# Recognition of the ATP synthase epsilon chain by a minibinder

The target is the epsilon chain of ATP synthase from Burkholderiales, a subunit of the enzyme's central stalk. The binding site spans strands, loops and helices, with nonpolar patches bordered by charged side chains.

Target sequence: MSAPTITVMLLDGRSATRLDQVMSLIAQDASGQFGILPGHAGLVTVLEPGLFRYRTSQGPGWQHGASAGGLLLCERGASSTQVRMVSRRFLLGEEPESLQHQLDDLLASERTLRMSTRDSVAQLDQALYQRMQQLAQTGQATS

Starting binder, 64 residues: MKGFIVKFFYKDGTEDIVVFDDDGTFTPKFPRIPESEVSEILVIFIDDDDDGEETVILFKFKFR

Folding the sequences together gives this model.
Amino acid sequence: MSAPTITVMLLDGRSATRLDQVMSLIAQDASGQFGILPGHAGLVTVLEPGLFRYRTSQGPGWQHGASAGGLLLCERGASSTQVRMVSRRFLLGEEPESLQHQLDDLLASERTLRMSTRDSVAQLDQALYQRMQQLAQTGQATS
Amino acid sequence: MKGFIVKFFYKDGTEDIVVFDDDGTFTPKFPRIPESEVSEILVIFIDDDDDGEETVILFKFKFR
Repeated sequence: MSAPTITVMLLDGRSATRLDQVMSLIAQDASGQFGILPGHAGLVTVLEPGLFRYRTSQGPGWQHGASAGGLLLCERGASSTQVRMVSRRFLLGEEPESLQHQLDDLLASERTLRMSTRDSVAQLDQALYQRMQQLAQTGQATS
Repeated sequence: MKGFIVKFFYKDGTEDIVVFDDDGTFTPKFPRIPESEVSEILVIFIDDDDDGEETVILFKFKFR
């Protein structure tokens, strides 16, 4: 009999990274640090930019990652838990302080190279909303 | 990656939108909510290159 575990998917729009056999995931939102274990109730939240960590059944201890902030979805199944994290950037690595510095550098670099998403959203607000409604298979045409 | 937009569709028929952009000094406040209250989530990534061309990538998550 296999013990229940978590599957974690890291989604950044270009790729997906899968973390299997996760026994615990520690992350942080505006309410503070929280943990997800197998069987955790389903939830939706927004992660702050920064570090997260996880343990697997096969690994020797805590493994670390970093995200630029974004969405976390936890979905509880009958015998499994699925977590999806959505962010514009993810990093995985061994040392938390090194990851933090890499994340900081990466975010600073992106700010200097790209126009703000707020400018794009302000320009496309109505058209984007209607496009989202059109593309959604189960979306509602509500007002 | 320029940023992404998340559109929430709730089971009571209401909707929310949250914008995640490349301004790292701002994190949208959002309460933890039960997954059971959510019908669907659309994620729209906006990416561009140095020439300013935008690419839109869509993800959809349906909840049962």

All structures and binding effects described here are predictions, and none is measured. Each step makes replacements in the binder and compares the result with the incumbent, the best design so far.

## Step 1. E35L

E35L is computed to be positive for binding relative to the starting design. Binder Glu35, in a loop, lies near the like charge of target Glu75. Leucine keeps the backbone hydrogen bond to target Gly42 and adds packing against Leu43 and Val44. Relief of repulsion and fuller packing are plausible causes. The variant becomes the incumbent.

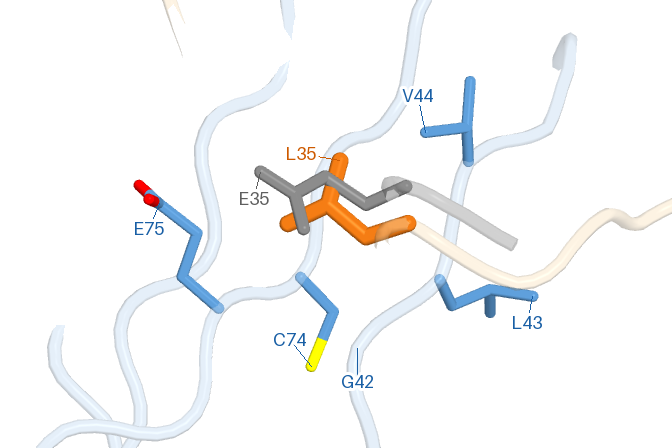
E35L beside target Gly42, Leu43, Val44 and Glu75, with the old side chain gray, the new one orange and target residues blue. Here and below, any dashes link polar atoms that lie close in one sampled model; the text counts only contacts that most of the models share.

## Step 2. D47E

With D47E in place, predicted binding is about the same as for the incumbent. Both acids form a salt bridge from this binder loop to target Arg14. The longer glutamate also packs against that arginine, to no evident benefit. Asp47 stays.

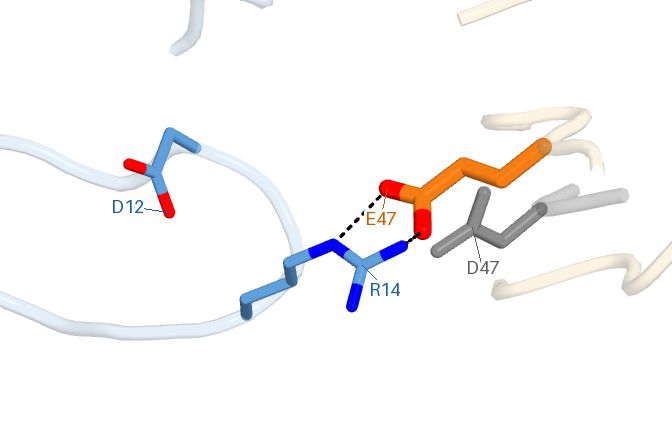
D47E with target Asp12 and Arg14.

## Step 3. D23Y/I57N

Modelled binding by the D23Y/I57N variant resembles that of the incumbent. Loop residue 23 trades contact with target Arg111 for packing and a backbone hydrogen bond at Arg114. On the binder's fifth strand, Asn57 only grazes target Gly13, where isoleucine packs. Gain and loss may cancel, and neither replacement is kept.

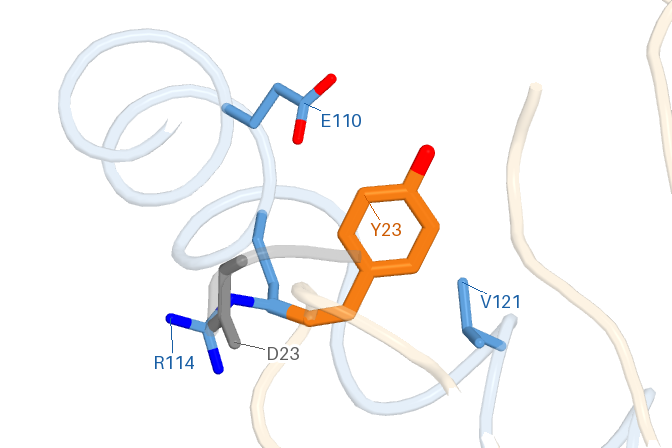
D23Y with target Glu110, Arg114 and Val121.

## Step 4. D22N/F45L

Applied to this binder, D22N/F45L is predicted to be neutral. Neutralizing loop residue Asp22 removes its salt bridge to target Arg114. On the binder's fourth strand, Phe45 covers target Asp12, Gly13 and Val86 through Arg88, whereas leucine reaches only Asp12. Binder Phe59 picks up Val86, perhaps compensating in part. The incumbent stands.

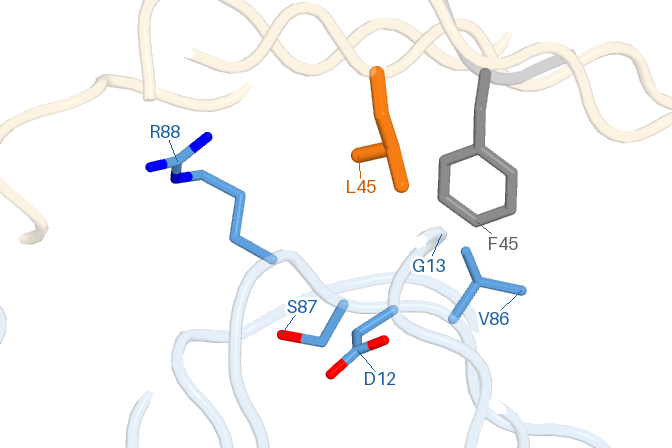
F45L with target Asp12, Gly13, Val86, Ser87 and Arg88.

## Step 5. D48P/G52D

The model suggests that D48P/G52D enhances recognition of the target. Binder Asp48 has no lasting contact, but Pro48 packs against target Arg88 and Arg89. Loop position 52 makes no lasting contact in either form. The binder shifts, bringing its Phe8, Val18 and Phe26 onto target Val46. Proline may stiffen the loop in a useful shape, although the two effects cannot be separated. Both replacements enter the incumbent.

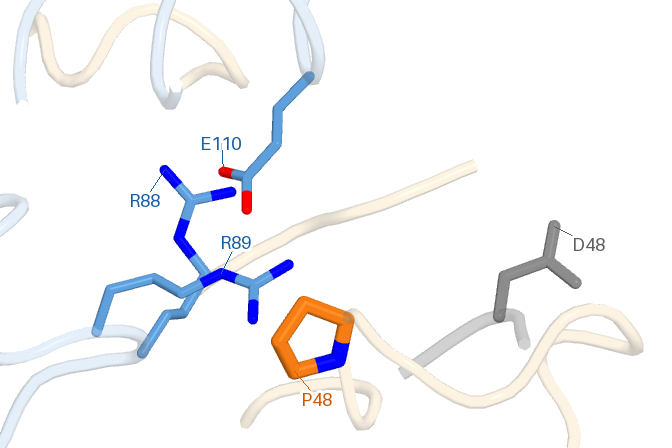
D48P with target Arg88, Arg89 and Glu110.

## Step 6. D22F

Against the new incumbent, D22F is computed to be negative for binding. Binder Asp22 now only brushes target Arg88 and Arg111. Phenylalanine packs on Arg114 and Val121 and makes a backbone hydrogen bond to Arg114. However, the binder moves and its Phe8, Val18 and Phe26 leave target Val46, which probably outweighs the local gain. Asp22 is retained.

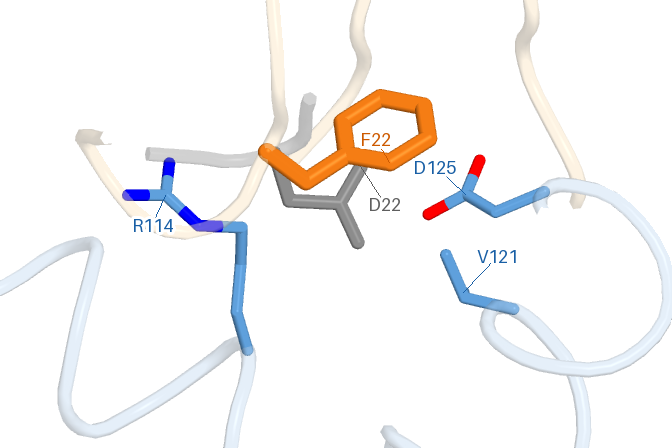
D22F with target Arg114, Val121 and Asp125.

## Step 7. M1D/V6I

With M1D/V6I in place, expected binding is essentially unchanged. The binder's terminal methionine has no stable partner, and aspartate just reaches target Arg114. On the first strand, Ile6 packs on target Val46, Gly70 and Leu71, where valine only skims Leu71. The extra nonpolar contact brings no evident advantage, and the pair is dropped.

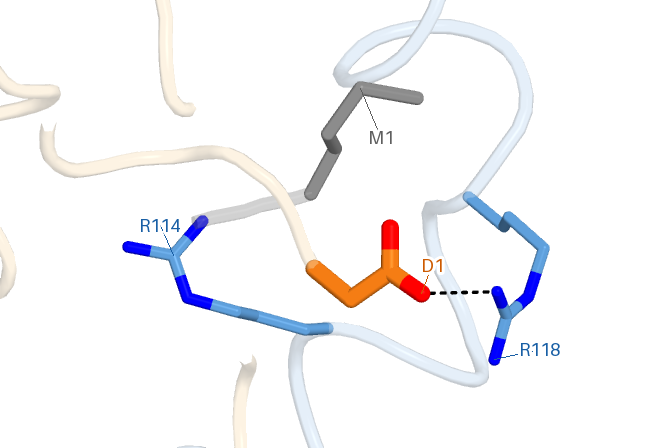
M1D with target Arg114 and Arg118.

## Step 8. I5E/L35R

Predicted binding by the I5E/L35R variant is comparable to the incumbent's. The binder shifts, and Glu5 on its first strand loses the packing of isoleucine against target Leu124. Arg35 preserves leucine's contacts and adds target Leu73. Both leucine and arginine offer aliphatic carbons without a negative charge beside target Glu75, which may be what this position needs. Neither replacement is adopted.

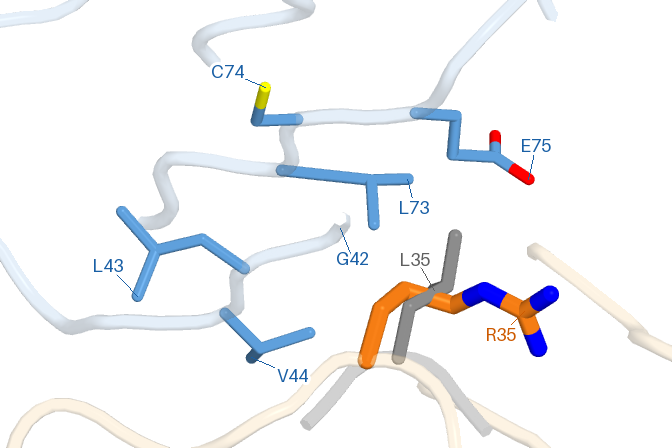
L35R with target Gly42, Leu43, Val44, Leu73 and Glu75.

## Step 9. F26I/I44Y

F26I/I44Y is predicted to be neutral for binding the target. On the binder's third strand, Ile26 gives up phenylalanine's contacts with target Ala30 and Glu48 but holds Val46. On the fourth, Tyr44 loses isoleucine's contact with target Leu128. These contacts appear dispensable in this combination, and the incumbent remains.

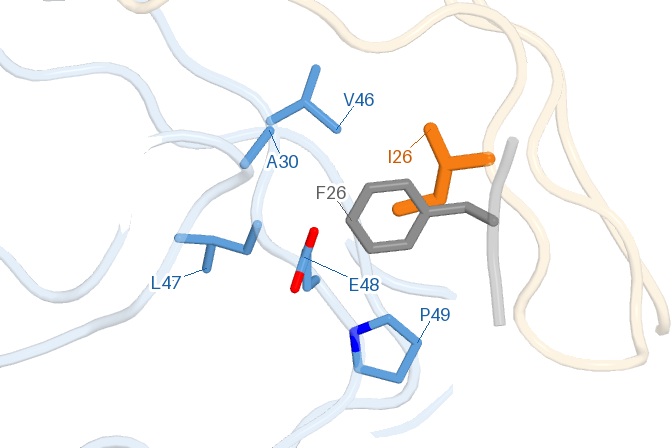
F26I with target Ala30, Val46 and Glu48.

## Step 10. M1D

The model suggests that M1D alone does not affect recognition. Where methionine has no steady partner, Asp1 now grazes target Asp125, rather than Arg114 as in step 7. The binder's terminus seems only loosely engaged here. Met1 stays.

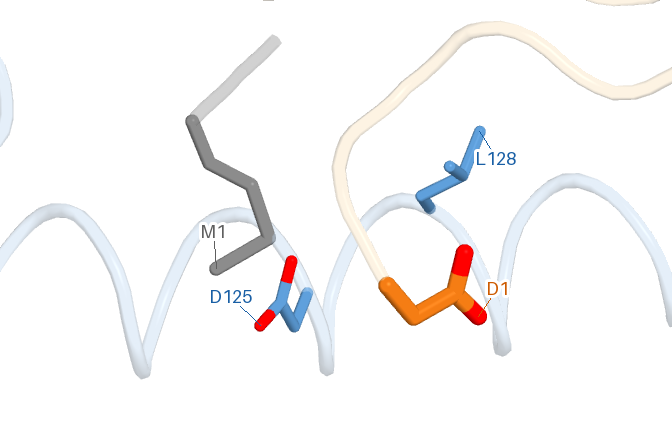
M1D with target Asp125 and Leu128.

## Step 11. I33S/I44L

I33S/I44L is computed to be strongly negative for binding. Binder Ser33 keeps the loop's backbone hydrogen bond to target Val44, and Leu44 still packs on target Leu128, so local contacts do not explain the loss. The binder does shift, taking its Phe8, Val18 and Phe26 off target Val46. Either replacement could be responsible, and both are discarded.

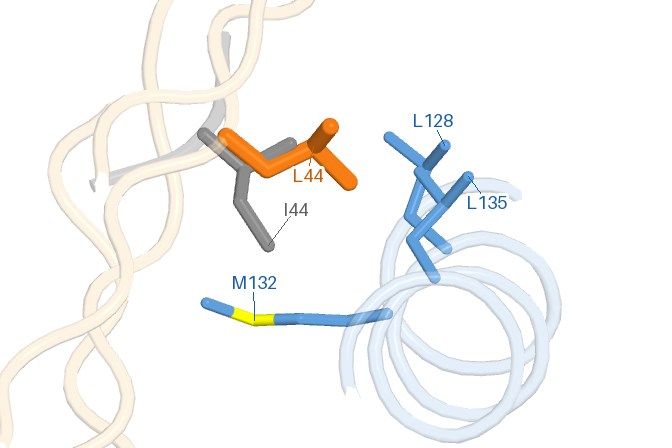
I44L with target Leu128, Met132 and Leu135.

## Step 12. D22F/I44H

With D22F/I44H in place, predicted binding is weaker than for the incumbent. Replacing the lightly engaged aspartate, binder Phe22 packs on target Arg114 and makes a backbone hydrogen bond to Arg88. The more polar His44 trades target Leu128 for Arg131. The same three contacts with target Val46 disappear as the binder moves. D22F alone also does this, so histidine need not be the cause. The pair is set aside.

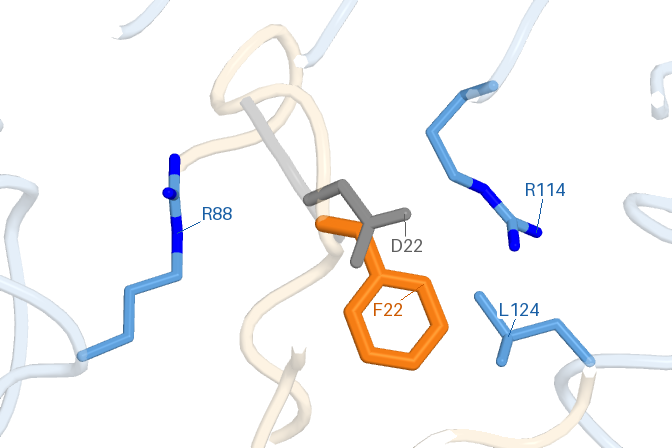
D22F with target Arg88, Arg114 and Leu124.

## Step 13. F45L

Modelled binding by the F45L variant trails that of the incumbent. Binder Phe45 packs on target Asp12, Gly13 and Arg88, while the smaller leucine only skims Asp12 and Arg88. The binder shifts, and its Phe8 and Val18 lose target Val46. F45L is tolerated alongside D22N in step 4, so the ring's value seems to depend on the surrounding sequence and pose. Phe45 is retained.

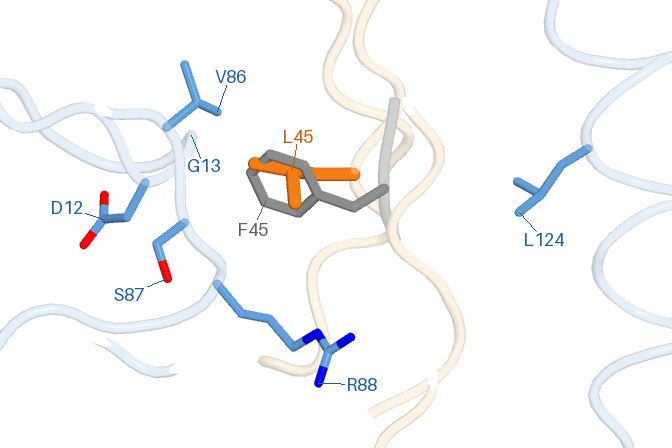
F45L with target Asp12, Gly13, Val86 and Arg88.

## Step 14. F4N

Applied to the incumbent, F4N is predicted to be neutral. On the binder's first strand, Phe4 packs on target Gly70, Ser87 and Arg88, whereas asparagine makes only glancing contact with Arg88 and Arg114. In the shifted pose, binder Phe45 gains target Val86 and Ser87, possibly covering the loss. Phe4 stays.

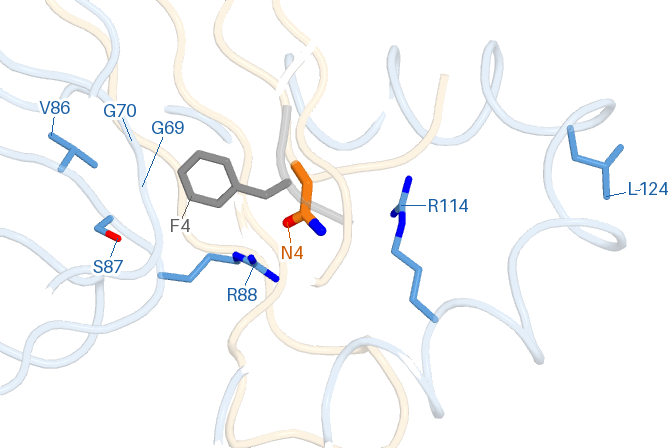
F4N with target Gly70, Ser87, Arg88 and Arg114.

## Step 15. D21Y/P34L

The model suggests that D21Y/P34L hinders recognition of the target. On the binder's second strand, Tyr21 packs on target Thr117 and Val121, where aspartate has no lasting contact. Loop residue Leu34, like proline, only brushes target Gly42. The binder moves, and its Phe8 and Val18 again lose target Val46, a likely cost that cannot be assigned to either replacement. The incumbent stands.

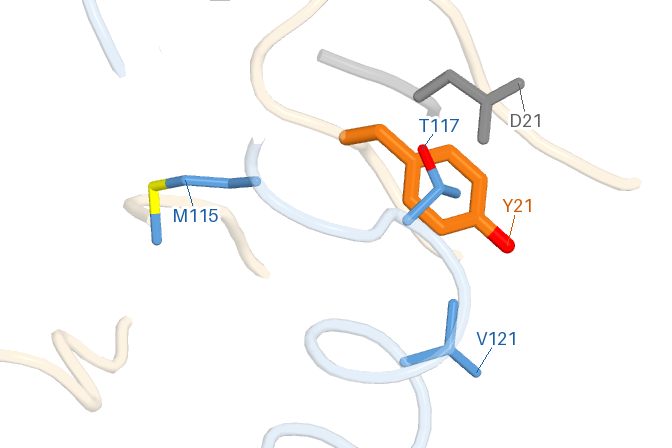
D21Y with target Met115, Thr117 and Val121.

## Step 16. F20R/P31N

F20R/P31N is computed to be positive for binding. On the binder's second strand, Phe20 packs on target Val46, Gly69 and Gly70. Arginine instead forms a salt bridge with target Glu110 and packs on Arg88, despite the like charges of Arg88 and Arg114. Loop residue Pro31 only grazes target Val44 and Thr45, while Asn31 hydrogen bonds to Ser31.

The shifted binder also engages the target's helical region: its Gly3 makes a backbone hydrogen bond to Asp125, Ile5 packs on Leu128, and Lys7 on Met132. Any of these changes may contribute. Both replacements are kept.

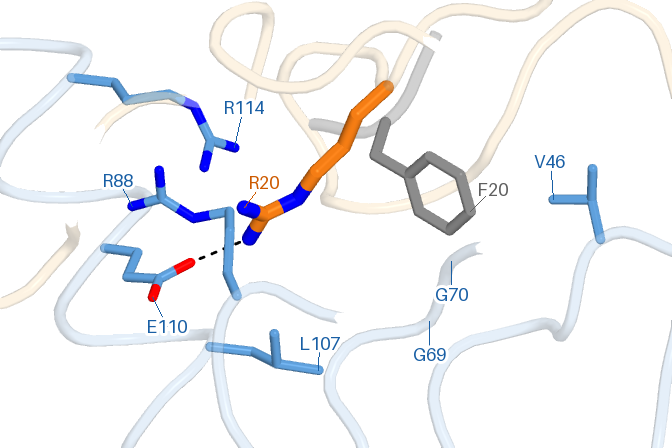
F20R with target Val46, Arg88, Glu110 and Arg114.

## What the target asks of a binder

The best design carries F20R/P31N/E35L/D48P/G52D. It is predicted to bind far better than the starting design, with a confidently modelled interface.

Final binder: MKGFIVKFFYKDGTEDIVVRDDDGTFTPKFNRIPLSEVSEILVIFIDPDDDDEETVILFKFKFR

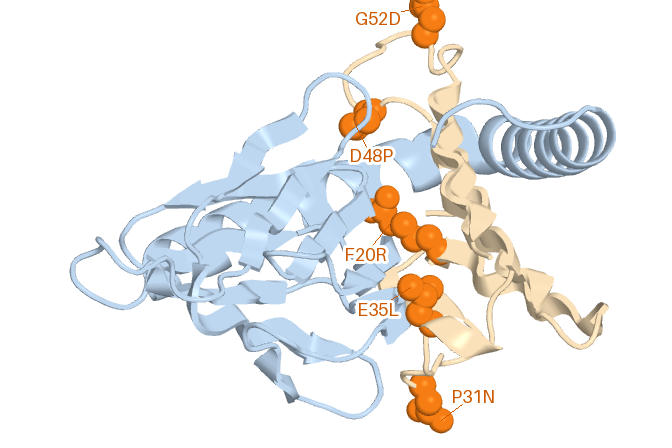
The final complex, with the target pale blue, the binder pale orange and side chains that differ from the start as orange spheres.

The predictions favor a nonpolar center. Binder Phe8, Val18, Phe26 and Phe30 gather on target Val46, while Phe45, Phe59 and Phe61 cover Val86. Binder Ile5 and Ile44 meet the helical Leu128 and Met132, although both positions tolerate polar replacements in some combinations.

Around this center, the predictions favor backbone hydrogen bonds from binder positions 33 and 35 to target Val44 and Gly42, with a nonacidic, aliphatic side chain at 35. Either acid at 47 pairs with target Arg14, and binder Arg32 pairs with target Asp29. Arg20 with Asn31, and Pro48 with Asp52, are supported only as pairs.

The changes to avoid are restoring glutamate at 35, phenylalanine at 22, leucine at 45 in the later pose, and the combinations I33S/I44L and D21Y/P34L. Every step predicted to weaken binding takes binder Phe8 and Val18 off target Val46, so the predictions favor preserving that packing over adding contacts at the rim.